The target was a chalcone isomerase domain-containing protein from unclassified Glaciecola.

Target sequence: MSLNDAVSIPAFVEKDLSAARVVGQSRLTMFFFKIYDATLYAPLGQFDKNKPFALSLAYLRDFDGADIAERSVDEMQDLGYTNNEQLTRWLVQMEQAFPNIAKGDVLTGMVDEQQHTQFYFNGEATYKISDPLFTQAFFAIWLDDNTSQPKMLKQLLGQSK

Starting minibinder: MSKKRIIKKFFRQVKLNIQLTVRDYRERKRNGESSESIEELFRRFRKELRKLYEEFIEELKKQ

Predicted complex (target, then binder):
Amino acid sequence: MSLNDAVSIPAFVEKDLSAARVVGQSRLTMFFFKIYDATLYAPLGQFDKNKPFALSLAYLRDFDGADIAERSVDEMQDLGYTNNEQLTRWLVQMEQAFPNIAKGDVLTGMVDEQQHTQFYFNGEATYKISDPLFTQAFFAIWLDDNTSQPKMLKQLLGQSK
Amino acid sequence: MSKKRIIKKFFRQVKLNIQLTVRDYRERKRNGESSESIEELFRRFRKELRKLYEEFIEELKKQ
Repeated sequence: MSLNDAVSIPAFVEKDLSAARVVGQSRLTMFFFKIYDATLYAPLGQFDKNKPFALSLAYLRDFDGADIAERSVDEMQDLGYTNNEQLTRWLVQMEQAFPNIAKGDVLTGMVDEQQHTQFYFNGEATYKISDPLFTQAFFAIWLDDNTSQPKMLKQLLGQSK
Repeated sequence: MSKKRIIKKFFRQVKLNIQLTVRDYRERKRNGESSESIEELFRRFRKELRKLYEEFIEELKKQ
């Protein structure tokens, strides 16, 4: 991988997120397995949860889309999002948004001015969830102060090594 | 966190560790990796499982 590839902004991110810059990057490791490389993008590289941003997950292992959706609900519950009717609705929507993942695939969630989430799979738009409460709950998995991955949070925000 | 949620979290993490380990085992077998490589994988699995159990017990003690 060249240095230019490491700092380049994907074309779909550059197109759909105004003045997009990398805020930070982090790798998720579970147990001793490398799961994905995450990159946070924001206008001018300045993250604000109430403004547009994007989070890309470049997977290092295969996963079923349904398992990713189920895991996301579990993480939301751990963060205090416990309304079961709402979680059930979000699970169905995420199952539509998340295809099965092969090693090397990239799943991106992009937040617009209305705080709606557009998902992309390998740069192609797949499904949009027009629900600001979903956006809040979903990205809290990585970006809330109570995330299960506090080292990852700091790295994504460009605040640590 | 209630004891019920602590138990659910532990089971969820054990399941994930198993799933990742089985998938990695299959890949190593397909790649013709040595018996030593396979033994290393399961040694790591047991180490991580013990860590999960210890964390689970500590979480229960806080209740």

All structures and binding outcomes here were computed, and none was measured.

## Candidate 1: E48N

Glu48, on the binder's second helix, rested against the target's Phe31 and Phe32. It was changed by E48N, and what followed for predicted binding was impairment. Asn48 kept both rings and added a hydrogen bond to the Phe31 backbone, while binder Lys8 gained one to target Gln77. These contacts did not explain the decline.

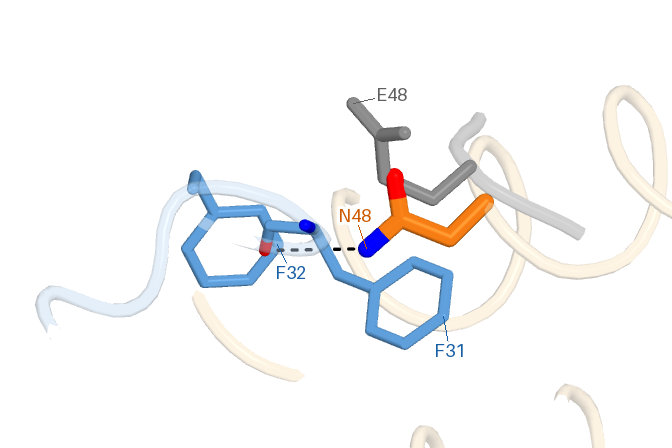
E48N beside target Phe31 and Phe32, with the old side chain gray, the new one orange and target residues blue. These views use one predicted model apiece and draw its polar contacts as dashes; the text counts only contacts that most of the models share.

## Candidate 2: R12T

Arg12, on the binder's first helix, lay against target Asp74 and formed salt bridges with it and Asp78. Put simply, R12T was predicted to make the binder stick less tightly. Thr12 only grazed Asp74. The likely cost was losing the charge pairing with this acidic helix while no other residue took it over.

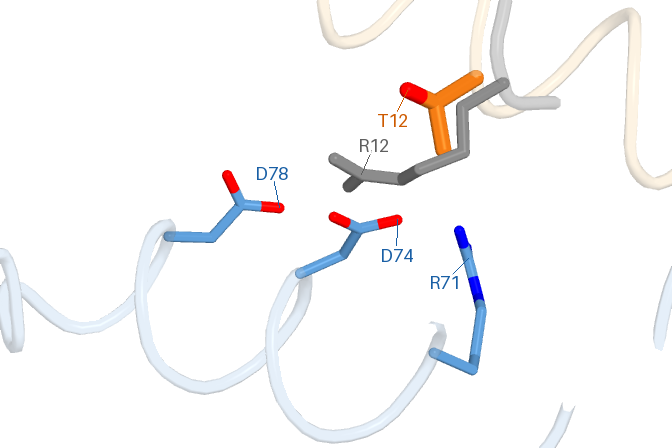
R12T with target Arg71, Asp74 and Asp78.

## Candidate 3: R23Q and R44K

Binder Arg23 had only a glancing contact with target Asp62, and binder Arg44 leaned on target Phe32. What R23Q and R44K produced together was tighter predicted binding, and both were carried forward.

Gln23 hydrogen-bonded to target Arg61 and the Asp62 backbone, Lys44 stayed on Phe32, and binder Lys8 gained a salt bridge to target Asp74. A neutral amide plausibly suited Arg61 better than another positive charge, although neither edit was tested alone.

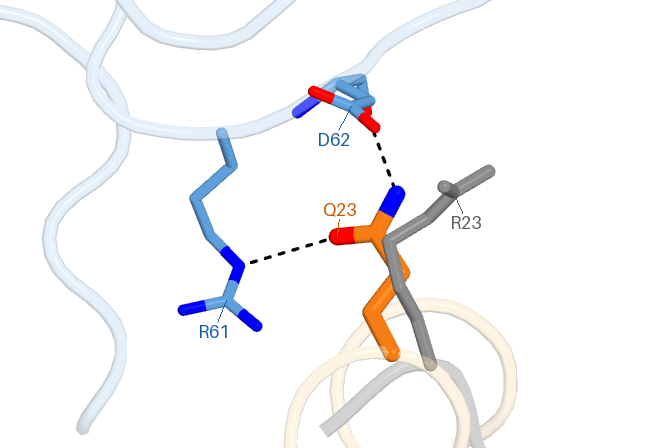
R23Q with target Arg61 and Asp62.

## Candidate 4: R5H

Binder Arg5, early in the first helix, formed a salt bridge with target Asp78. Per the model, R5H probably left recognition of the target intact, and it was not kept. His5 had no lasting contact with the target. The bridge may have been dispensable because binder Arg12 could also pair with Asp78.

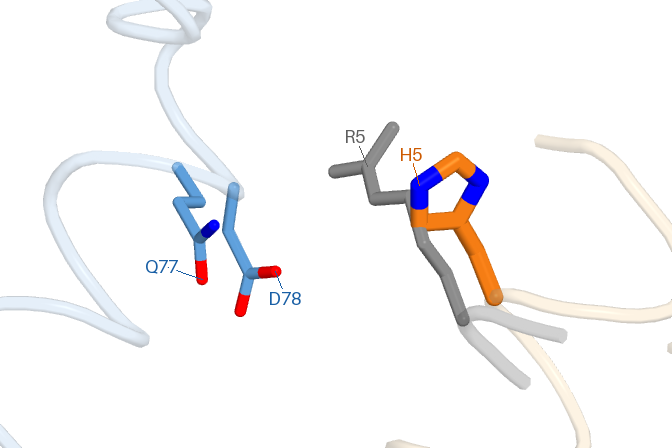
R5H with target Gln77 and Asp78.

## Candidate 5: F45E

Phe45, on the binder's second helix, just brushed target Phe32. Under F45E, predicted affinity held steady, and the best design so far was unchanged. Glu45 was equally marginal, which suggested that this position added little to the interface. Binder Gln23 lost its hydrogen bond to target Arg61 at no evident cost.

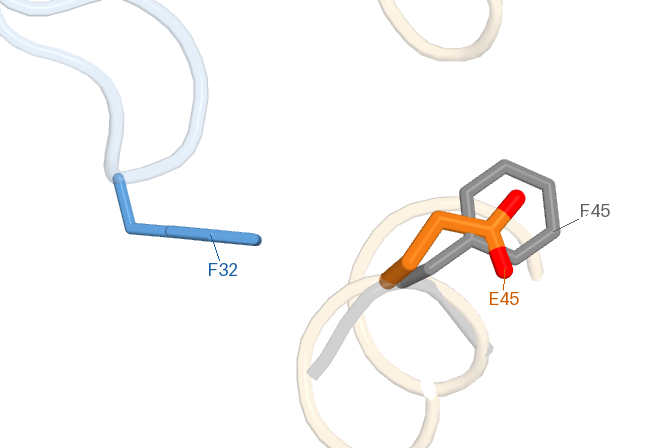
F45E with target Phe32.

## Candidate 6: N17L

Asn17, midway along the binder's first helix, sat against target Phe31. Swapped into the best design so far, N17L boosted predicted binding and was carried forward. Leu17 met the same ring, and binder Gln23 now also packed against target Arg61. Leucine probably gave the aromatic loop a better nonpolar surface, without the cost of shielding a polar amide from water.

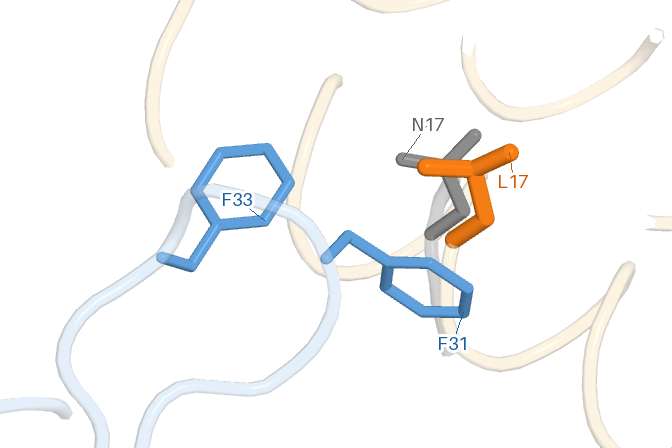
N17L with target Phe31 and Phe33.

## Candidate 7: L41F and F45M

Binder Leu41 contacted target Phe32 and Phe33, while binder Phe45 scarcely reached Phe32. The edits were L41F and F45M, and what followed was impaired binding in the prediction.

Phe41 kept only Phe33, and Met45 had no stable contact. Binder Lys15 gained a salt bridge to target Asp67, but binder Glu27 lost one to target Lys103, and Gln23 stopped packing against Arg61. The bulkier ring at 41 may have fitted the loop poorly, though the pair did not isolate that effect.

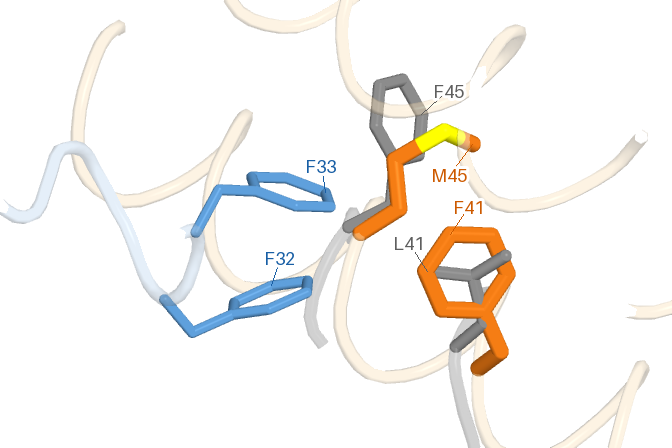
L41F and F45M with target Phe32 and Phe33.

## Candidate 8: L17F and Q23R

Binder Leu17 touched target Phe31, and binder Gln23 engaged target Arg61 and the Asp62 backbone. In short, L17F with Q23R made the modelled binder hold the target less tightly.

Phe17 reached target Phe31, Phe32 and Phe33. Arg23 traded the glutamine's contacts for a salt bridge to target Asp64, and binder Arg5 lost its bridge to target Asp78. Giving up the hold on Arg61 and Asp62 may have outweighed the wider aromatic contact, but either edit could have been responsible.

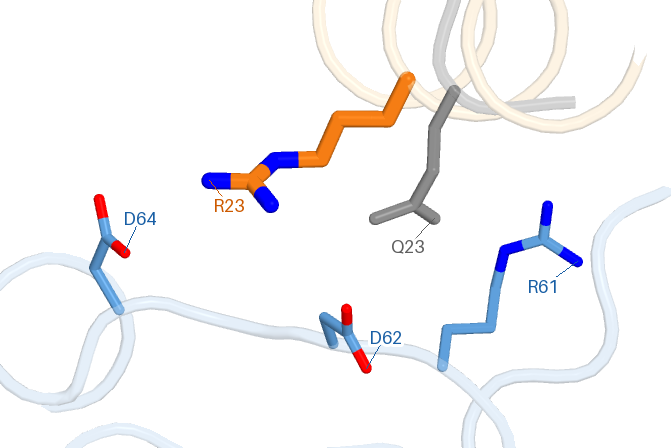
Q23R with target Arg61, Asp62 and Asp64.

## Candidate 9: L52Y

Leu52, on the binder's second helix, lay against target Phe31. What L52Y produced was weaker computed binding. Tyr52 made no persistent target contact. Binder Gln13 gained a hydrogen bond to target Arg71, while binder Gln23 lost its packing against target Arg61. The larger, more rigid tyrosine probably could not occupy leucine's place beside Phe31.

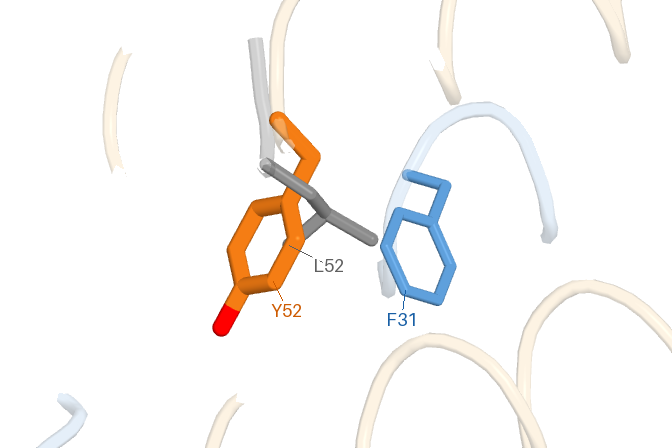
L52Y with target Phe31.

## Candidate 10: L16Y and L20S

On the binder's first helix, Leu16 touched target Met30 and Phe31, and Leu20 nestled among target Phe33, Ile35 and Phe63. According to the model, L16Y with L20S probably impaired recognition.

Tyr16 added Ile35 and Phe63, whereas Ser20 kept only Phe33 and made a backbone hydrogen bond to target Arg61. Elsewhere on the binder, Leu17 gained Phe33, Gln13 left Phe31, and Gln23 let go of Arg61. Tyrosine's extra reach may not have replaced leucine's fit in this hydrophobic patch, though the edits were not separated.

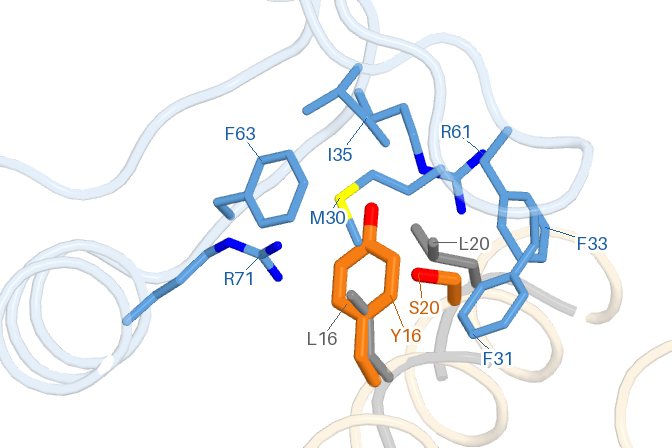
L16Y and L20S with target Met30, Phe31, Phe33, Ile35, Arg61, Phe63 and Arg71.

## Candidate 11: E27W and F45M

Binder Glu27 paired with target Lys103, and binder Phe45 skimmed target Phe32. Under E27W and F45M, predicted affinity stayed about level, and neither was kept. Trp27 found no steady partner, Met45 barely met Phe32, and binder Gln23 no longer packed against target Arg61. The Lys103 bridge appeared expendable, as exposed salt bridges often are.

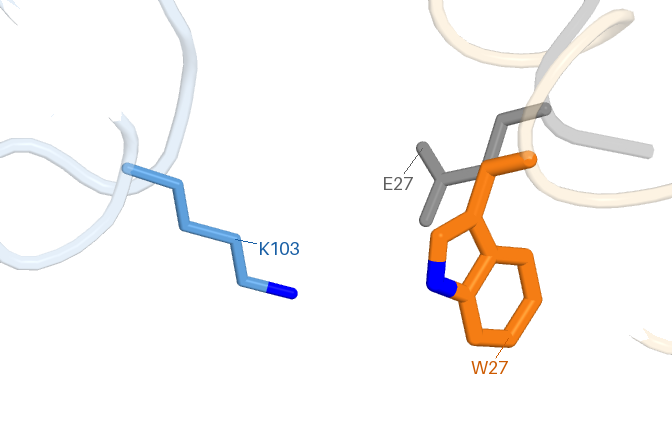
E27W with target Lys103.

## Candidate 12: K44W

Binder Lys44 lay along target Phe32. Introduced into the best design so far, K44W impaired predicted binding. Trp44 did not settle on the target, binder Leu41 also lost Phe32, and binder Gln23 lost its packing against target Arg61. The slender, flexible chain of lysine or arginine could probably follow the Phe32 ring in a way that a bulky indole could not.

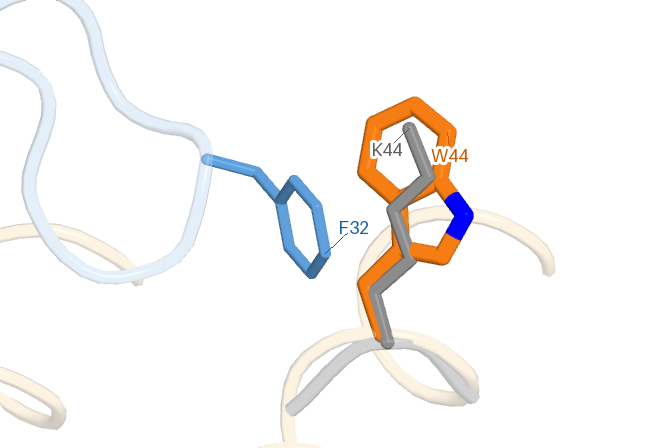
K44W with target Phe32.

## Candidate 13: Q13M

Binder Gln13 rested on target Phe31. It was changed by Q13M, with no net effect on predicted binding, and the edit was not kept. Met13 touched target Met30 as well as Phe31, while binder Gln23 stopped packing against target Arg61. Extra nonpolar contact here seemed to offer little.

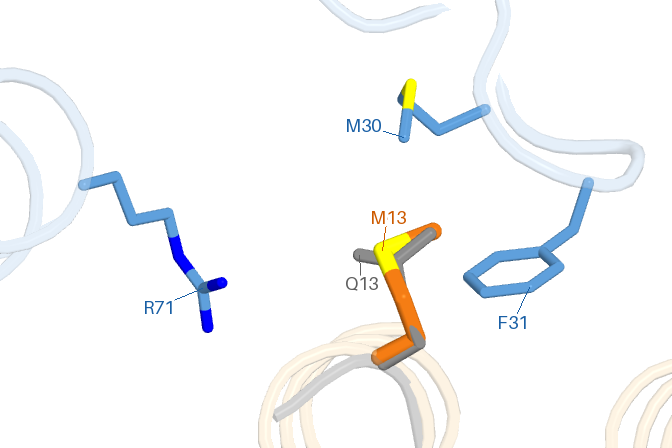
Q13M with target Met30, Phe31 and Arg71.

## Candidate 14: R12D and K44R

Binder Arg12 lay against target Asp74 and bridged to Asp78, while binder Lys44 touched target Phe32. Put simply, R12D with K44R left the binder predicted to stick about as before, and neither was carried forward.

Asp12 put a like charge near Asp74, Arg44 kept Phe32, and Gln23's packing against target Arg61 was lost. Binder Lys9, however, took up a salt bridge with Asp78. That replacement may explain why this pair was tolerated when R12T was not, though the surrounding design also differed.

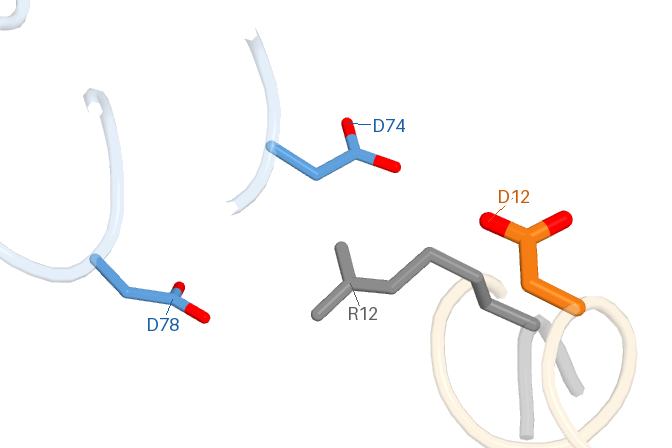
R12D with target Asp74 and Asp78.

## Candidate 15: L17M and L20N

Binder Leu17 sat on target Phe31, and binder Leu20 on target Phe33, Ile35 and Phe63. What L17M and L20N yielded was weaker predicted binding.

Met17 kept Phe31. Asn20 kept Phe33 and gained packing and hydrogen bonds with target Arg61, but lost Ile35 and Phe63. On the binder, Gln23 shifted from Arg61 toward target Asp62, Asp24 left Phe33, and Lys15 bridged to target Asp67. As with Ser20, new polar contacts probably failed to repay lost hydrophobic packing, although Met17 may have contributed.

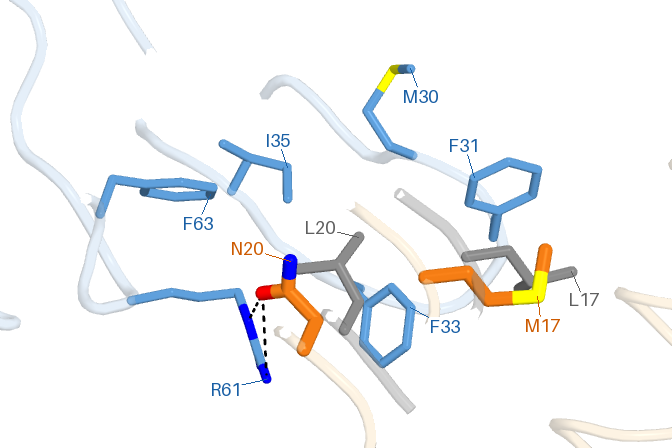
L20N and L17M with target Met30, Phe31, Phe33, Ile35, Arg61 and Phe63.

## Candidate 16: L17Q and E48Q

Binder Leu17 and Glu48 met target Phe31 from different helices, and Glu48 also touched Phe32. Per the model, L17Q with E48Q probably impaired recognition, and by a large margin.

Gln17 still touched Phe31, but Gln48 kept only Phe32. Binder Leu52 lost Phe31 too, and binder Gln23 lost its packing against target Arg61. The steep decline plausibly came from leaving Phe31 with sparser, more polar surroundings, though each edit's share was unknown.

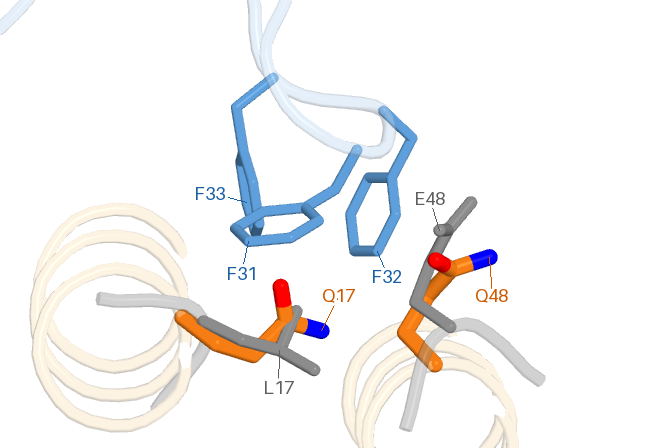
E48Q and L17Q with target Phe31, Phe32 and Phe33.

## Candidate 17: L41I and E48Q

Binder Leu41 contacted target Phe32 and Phe33, and binder Glu48 contacted Phe31 and Phe32. Under L41I and E48Q, predicted affinity went down.

Gln48 retained both rings, but Ile41 had no consistent target contact. Binder Leu20 gained packing against target Arg61 as Gln23 lost it. Isoleucine branches closer to the backbone and may have lacked leucine's reach, though removing the charge at 48 could also have mattered.

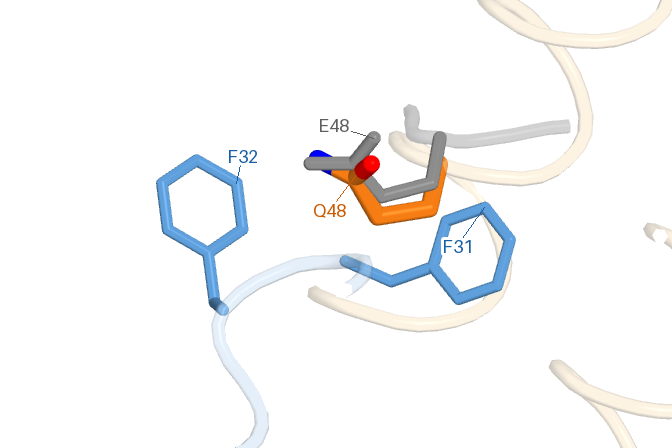
E48Q with target Phe31 and Phe32.

## Final design

The best design overall was candidate 6, carrying N17L, R23Q and R44K. Its predicted binding was far better than that of the start, and its interface was modelled with confidence.

Final sequence: MSKKRIIKKFFRQVKLLIQLTVQDYRERKRNGESSESIEELFRKFRKELRKLYEEFIEELKKQ

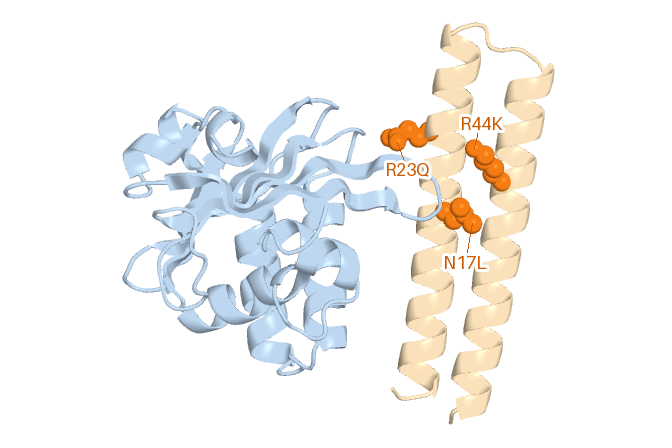
The final complex, with the target pale blue, the binder pale orange and side chains that differ from the start as orange spheres.

## What the target wanted from a binder

The predictions favored close nonpolar packing around the target's Phe31, Phe32 and Phe33, extending to Ile35 and Phe63. Binder leucines 16, 17, 20, 41 and 52 supplied it. Single edits supported leucine at 17 and 52, while the evidence for the others came from paired edits. Beside these rings, the predictions favored a flexible lysine or arginine at binder position 44 and glutamate at 48.

Among polar contacts, the favored design had Gln23 facing target Arg61 and the Asp62 backbone, and positive side chains at 5, 8 and 12 facing target Asp74 and Asp78. Individual bridges seemed replaceable as long as a neighbor still paired with Asp78. Binder positions 5, 13, 27 and 45 tolerated the edits tried without improving.

The predictions disfavored bulky aromatics at 44 and 52, along with candidates that made 17 or 20 polar, reshaped Leu41 or put an amide at 48. Several weaker candidates gained hydrogen bonds or salt bridges, so added contacts alone were a poor guide to predicted binding.